A glutamine on one helix of the target, bacterial S-adenosylmethionine decarboxylase proenzyme, lay among a cluster of aromatic side chains from the starting nanobody. That arrangement, like every structure and outcome described here, came from computational prediction and scoring of the interface, not from measurement.

Target sequence: MHLVIDGYGGDIAKMWDEDLVRKFLYQYPDSLDMTRITEPKVLKYEAPKNEDSGVSGFVIIAESHISIHTFPRKDYINIDIFSCRSFNHELALEDVKESFGLTEVKTWLLDRGLEWLDERQGLAEAQDQRAALEARGPGNHRA

Starting nanobody: EVQLVESGGGLVQAGGSLRLSCVASGIINGFHSMAWYRQPPGNERDWVATINVRGTNYADSVKGRFTVSRDNAKNTLYLQMNSLEPEDTATYYCWDLPHFIWGQGTLVTVSS

Predicted starting complex, target first:
Amino acid sequence: MHLVIDGYGGDIAKMWDEDLVRKFLYQYPDSLDMTRITEPKVLKYEAPKNEDSGVSGFVIIAESHISIHTFPRKDYINIDIFSCRSFNHELALEDVKESFGLTEVKTWLLDRGLEWLDERQGLAEAQDQRAALEARGPGNHRA
Amino acid sequence: EVQLVESGGGLVQAGGSLRLSCVASGIINGFHSMAWYRQPPGNERDWVATINVRGTNYADSVKGRFTVSRDNAKNTLYLQMNSLEPEDTATYYCWDLPHFIWGQGTLVTVSS
Repeated sequence: MHLVIDGYGGDIAKMWDEDLVRKFLYQYPDSLDMTRITEPKVLKYEAPKNEDSGVSGFVIIAESHISIHTFPRKDYINIDIFSCRSFNHELALEDVKESFGLTEVKTWLLDRGLEWLDERQGLAEAQDQRAALEARGPGNHRA
Repeated sequence: EVQLVESGGGLVQAGGSLRLSCVASGIINGFHSMAWYRQPPGNERDWVATINVRGTNYADSVKGRFTVSRDNAKNTLYLQMNSLEPEDTATYYCWDLPHFIWGQGTLVTVSS
């Protein structure tokens, strides 16, 4: 399951706050029953074009990853929550909105890992899908 | 300006029950994610349970024995702990996700 979030209207102070982003990536995986396996990597980027400046971070979890990129001067944040297992995506969206003060969101829920209703079956189906994509190759631009 | 105060910890025999409370001040809590964590002596802080407007999640070690709930009118988070085991011995903390705030903790000791 892959929850992709584009967020708008966020709290500007929070979006500049490296420590807040680090704390979120450190603690929040627990609330989705996810196991963090690395320390979060978080940095504040002062871009040559000031509008591209923001805070970027990610954390590796046993199930995959969570990433955050803020663009306070663009009033924009993107957040990816990806797991090979199902998670409570409605709980996650609400928590993200509250944590960053988002007033508007655009979301995608990608049907990755729902094939893991049986863990073994889901793995086999994901491998088959990958093999099918590779067999098509770069020459199949129309598909 | 936001504070969390846990209470209700103490000494209890194995198989017993205990109810913890976490009172929040300075928070408007209608839809906030809150959680219980515990820190066994000499160990890291472990997640126990989470609650928000959409539901609850529990660690496998406490499912069926512990119940998280809240009273929004009192700004209070509860943890009902039943069928307590010596392995449940820990300092219990409440946590507020949006503000990243921990309480002081309340000690629970489960004796054999």

Residues were numbered sequentially along each chain, without an antibody numbering scheme. The glutamine was target Q27, and its partners were binder Y37, W95 and W102. Nearby, the binder's CDR3 loop rested on the same helix, while CDR2 reached a second helix bearing target E90, L91, E94 and D95. Each variant was built on the best design so far, called the baseline, and compared with it.

## Position 32

The first variant changed H to K at position 32 in CDR1, where the histidine had only grazed target E98. It scored below the baseline and could not be placed confidently on the target. Lysine might seem a natural partner for glutamate, but the contacts did not explain the result.

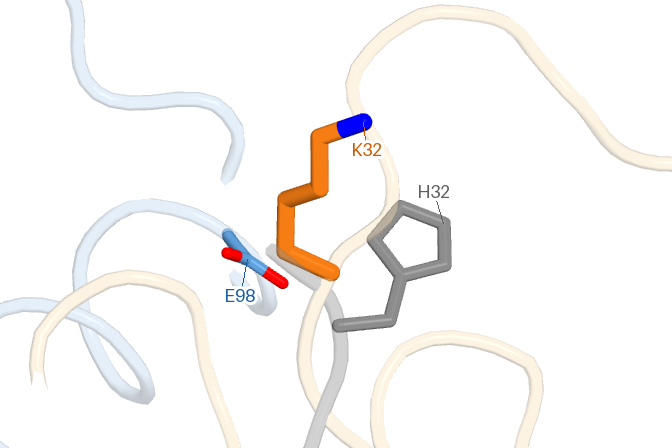
H to K at position 32 near target E98, with the old side chain in gray, the new one in orange and the target in blue. Dashes in these pictures mark polar contacts in a single prediction; a bond that most other predictions lack is treated as absent in the text.

## Glutamine at position 57

Binder N57 in CDR2 formed a hydrogen bond with the backbone of target S31. The mutation N to Q at position 57 was predicted to be harmful, and no reliable pose emerged. Glutamine keeps the amide but adds a methylene, which may have carried it beyond its backbone partner.

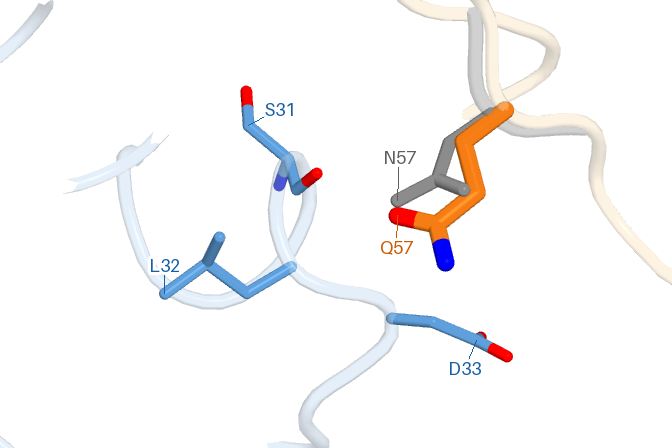
N to Q at position 57, overlaid on the baseline pose, with target S31, L32 and D33.

## Position 97

In CDR3, L to I at position 97 altered a side chain resting against target Y28 and D95. The variant scored below the baseline, and its placement was uncertain. Isoleucine branches closer to the backbone than leucine, so it perhaps fitted this surface less well despite being equally large.

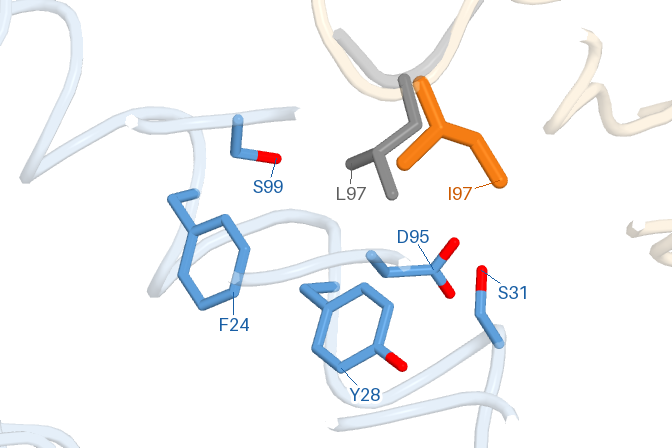
L to I at position 97, overlaid on the baseline pose, with target F24, Y28 and D95.

## Methionine at position 52

N to M at position 52 replaced a CDR2 residue that touched target L91 and hydrogen-bonded to target D95. This mutation was predicted to be harmful. The complex was not modelled with confidence, but methionine cannot donate the bond to aspartate, a plausible cost.

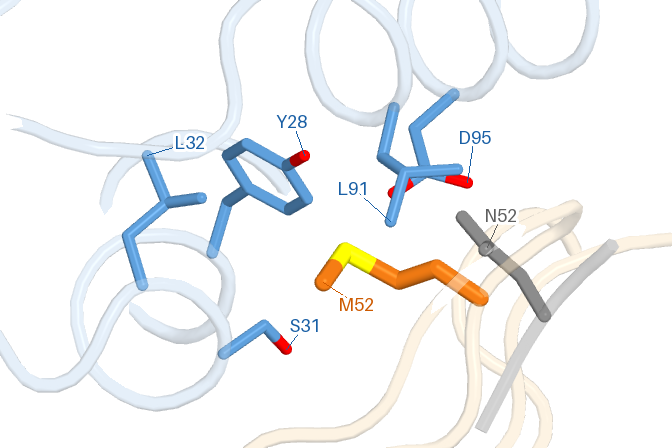
N to M at position 52, with target Y28, L91 and D95.

## Position 54

Binder R54, also in CDR2, lay against target E90. With R to V at position 54, the design scored far above the baseline, and the mutation was carried forward. The valine packed against target E94, as binder N52 now did too. Arginine had made no salt bridge despite its acidic surroundings, and a compact side chain probably let the loop settle more closely on the helix.

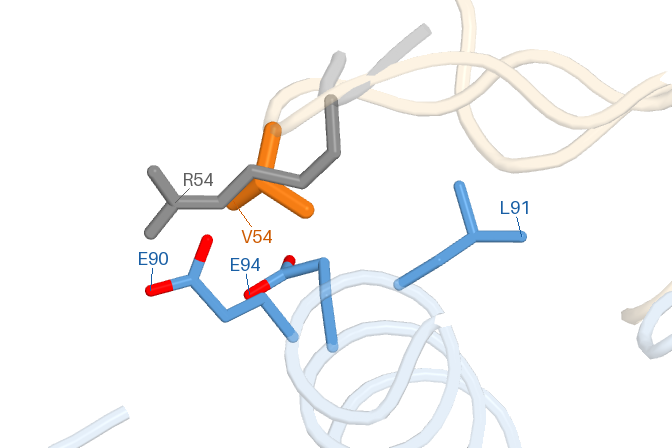
R to V at position 54, with target E90, L91 and E94.

## Position 55

G to W at position 55 put a large ring where glycine had made only glancing contact with target L91. The variant scored far below the new baseline and had no dependable pose. The loop may have lacked room for tryptophan or needed a backbone conformation that glycine adopts most easily.

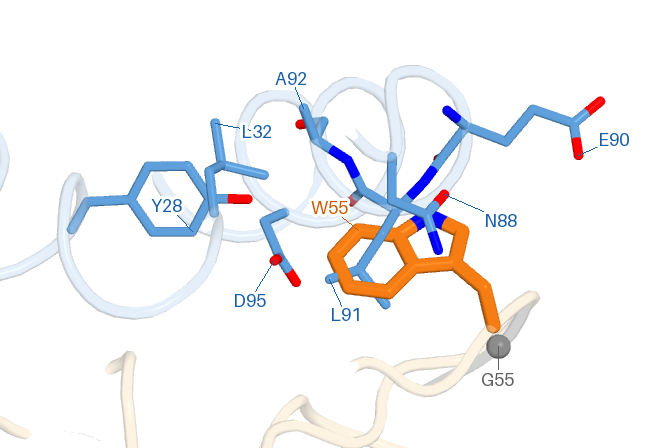
G to W at position 55, overlaid on the baseline pose, with target N88, E90 and L91.

## Positions 55 and 98

G to Q at position 55 was combined with P to Y at position 98. The glycine had brushed target L91, and the CDR3 proline had rested on target E98. Together they were predicted to be very harmful, leaving the pose unresolved. This was consistent with a need for glycine, although the tyrosine could also have been responsible.

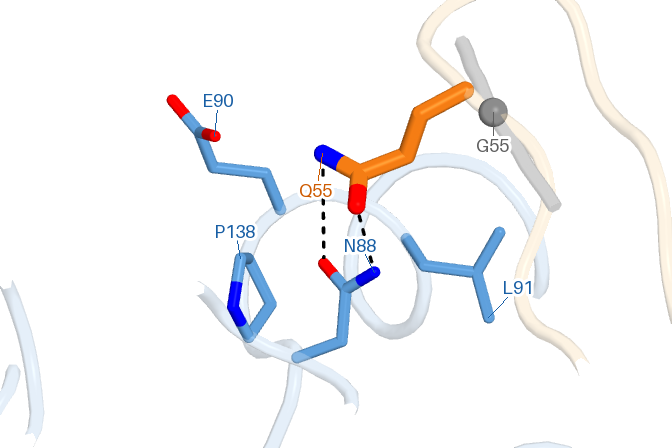
G to Q at position 55, with target N88, E90 and L91.

## Leucine at position 57

N to L at position 57 removed the amide that bonded to the backbone of target S31. The result scored far below the baseline. Leucine packed against target L32, and binder S33 gained a hydrogen bond to target E98. However, binder Y37 lost its bond to target D30, and binder T50 lost both its bond and its packing with target S31. The asparagine therefore seemed to hold neighbouring contacts in register.

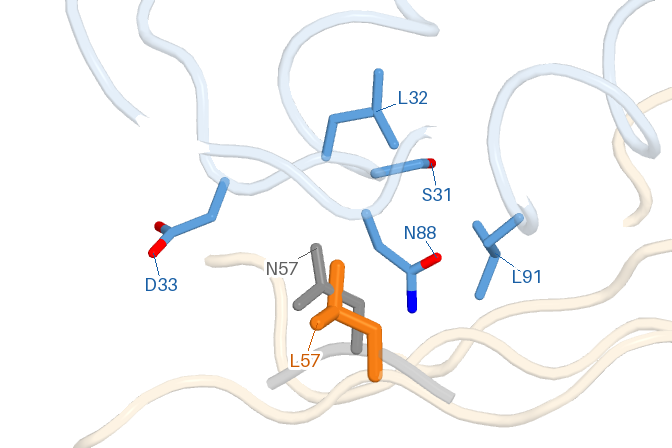
N to L at position 57, with target S31, L32 and D33.

## Positions 58 and 100

This variant paired Y to R at position 58 with F to L at position 100. The tyrosine had scarcely reached target D33, whereas the phenylalanine had covered target L20, K23 and F24. The pair scored below the baseline. Arginine found no stable partner, and leucine kept target L20 and K23 but lost F24. Reduced hydrophobic coverage was a likely cause, though neither mutation was tested alone.

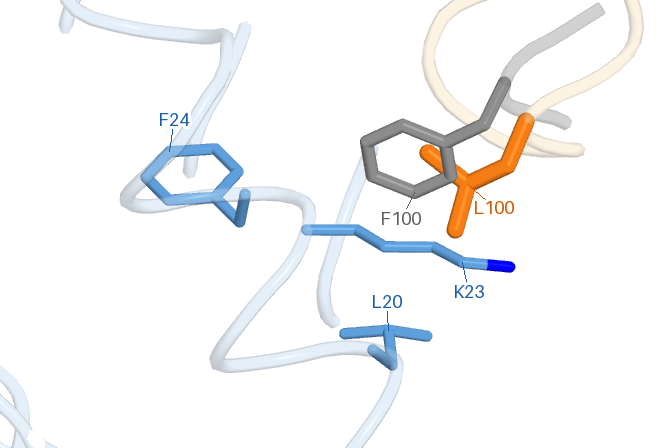
F to L at position 100, with target L20, K23 and F24.

## Positions 57 and 95

N to D at position 57 and W to Y at position 95 changed the residues that met the backbone of target S31 and packed against target Q27, respectively. The combination was predicted to be very harmful and yielded no trustworthy pose. Aspartate would bring negative charge near target D33, and tyrosine offers a smaller ring than tryptophan, so either could have contributed.

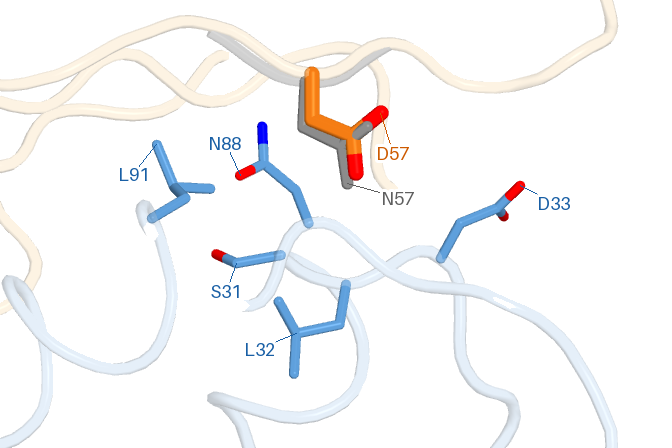
N to D at position 57, overlaid on the baseline pose, with target S31, L32 and D33.

## Positions 54 and 98

Binder V54 lay on target E94, and binder P98 on target E98. A variant with V to A at position 54 and P to D at position 98 scored far below the baseline. Its position on the target was uncertain. Alanine may have given up useful packing, while aspartate may have been repelled by the glutamate; these effects could not be separated.

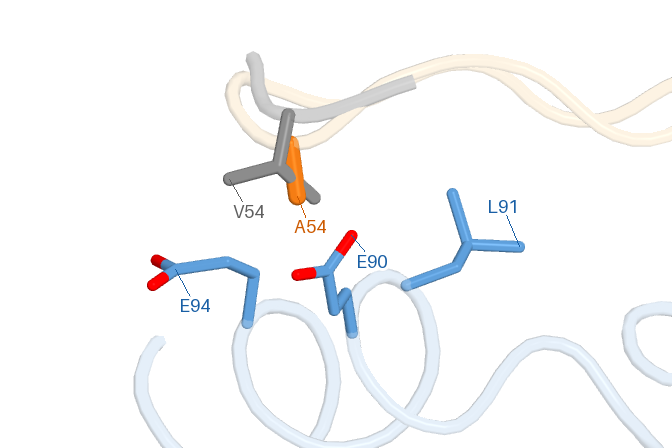
V to A at position 54, with target E90, L91 and E94.

## Tyrosine at position 52

In the baseline, binder N52 packed against target L91 and E94 and hydrogen-bonded to target D95 and the L91 backbone. N to Y at position 52 was predicted to be very harmful, with no convincing placement of the binder. As with methionine, a larger side chain probably could not reproduce the close polar fit of the small amide.

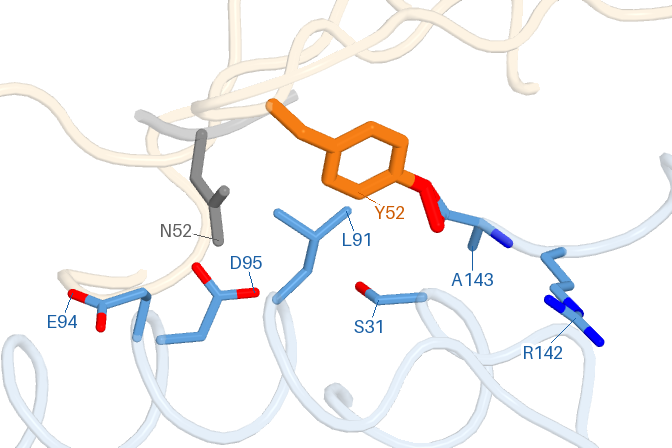
N to Y at position 52, with target L91, E94 and D95.

## Position 100

F to G at position 100 removed the ring that lay across target L20, K23 and F24. This variant scored far below the baseline and could not be positioned reliably. Lost nonpolar packing was the likeliest reason, perhaps compounded by a more flexible CDR3.

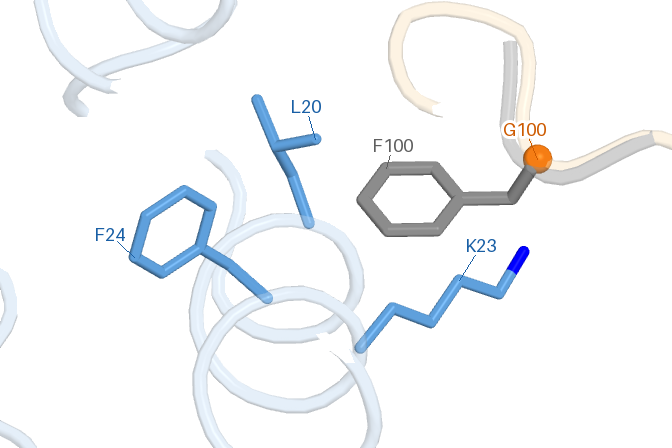
F to G at position 100, overlaid on the baseline pose, with target L20, K23 and F24.

## Positions 33 and 97

S to G at position 33 accompanied L to F at position 97. The serine had hydrogen-bonded to target D95 and, through its backbone, to target E98; the leucine had touched target Y28 and D95. The mutations were jointly predicted to be very harmful. Glycine kept the backbone bond and phenylalanine kept target Y28, but both lost target D95. Binder P98 traded its packing against target E98 for a backbone bond to target K14, and binder F100 reached target S99. These gains apparently did not offset the losses around the aspartate.

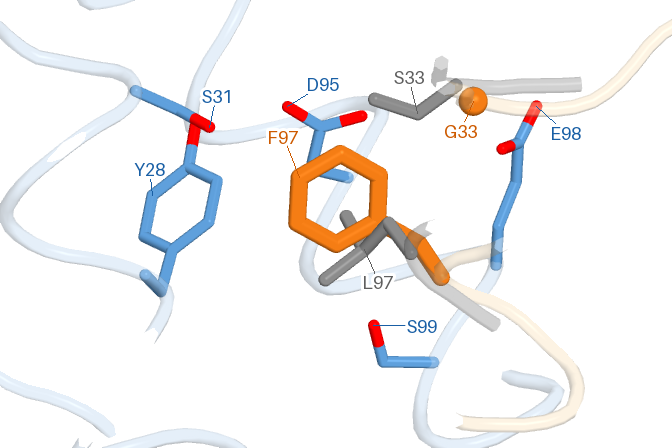
L to F at position 97 and S to G at position 33, with target Y28, D95 and E98.

## Position 99

H to Y at position 99 changed a CDR3 residue with no persistent target contact. The variant scored above the baseline and replaced it. Tyrosine made no lasting contact either, and binder P98 ceased to pack against target E98, so the contacts did not account for the gain.

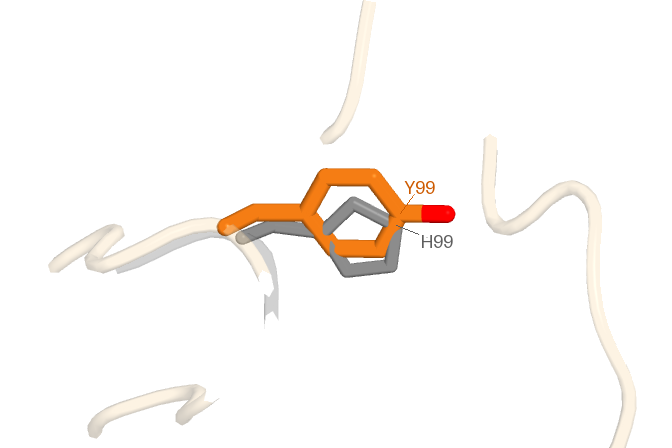
H to Y at position 99, with no target residue close enough to be drawn.

## Positions 53 and 98

V to S at position 53 was made alongside P to R at position 98. The valine had packed against target E94, while the proline now only skimmed target E98. This pair was predicted to be helpful, and both mutations were kept. Serine hydrogen-bonded to target E94, and arginine formed a salt bridge with target E98. Binder N52 also gained packing against target D95, and binder L97 against target F24. Both new side chains plausibly suited the acidic helix, but neither could be credited alone.

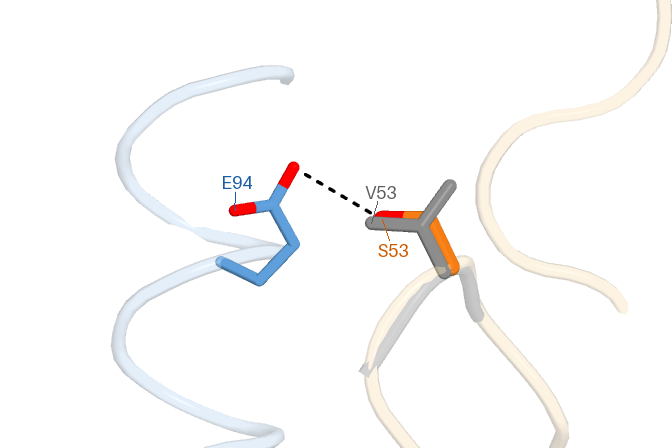
V to S at position 53, with target E94.

## The final design and its site

The best design carried V to S at position 53, R to V at position 54, P to R at position 98 and H to Y at position 99. It scored far above the starting nanobody, and its interface was predicted with confidence.

Final nanobody: EVQLVESGGGLVQAGGSLRLSCVASGIINGFHSMAWYRQPPGNERDWVATINSVGTNYADSVKGRFTVSRDNAKNTLYLQMNSLEPEDTATYYCWDLRYFIWGQGTLVTVSS

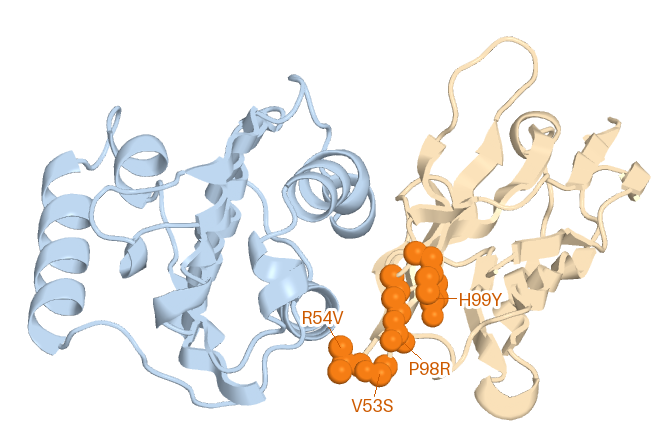
The final complex, with the target in pale blue, the binder in pale orange and the side chains that differ from the start as orange spheres.

Along the helix bearing target Q27, the predictions favored broad, well-fitted nonpolar side chains: binder F100 over target L20, K23 and F24, and binder L97 against target F24 and Y28. Binder Y37, W95 and W102 surrounded the glutamine, and binder W47 and T50 met target S31, although none of these was varied alone. Asparagine was preferred at binder position 57, where it bonded to the target backbone.

On the acidic helix, the predictions favored small hydrogen-bonding residues, with binder S33 and N52 facing target D95, and compact V54 against target E94. Binder S53 and R98 were favored as a pair opposite target E94 and E98, and binder Y99 was favored for reasons that remained unclear.

The changes to avoid, by these predictions, were added bulk at binder positions 52 and 55, replacement of N57, reshaping of L97 and shrinking of F100. Acidic residues at binder positions 57 and 98 were also suspect, though tested only in pairs. Positive charge alone was not enough near the target's glutamates: lysine scored below histidine at binder position 32, and valine far above arginine at position 54.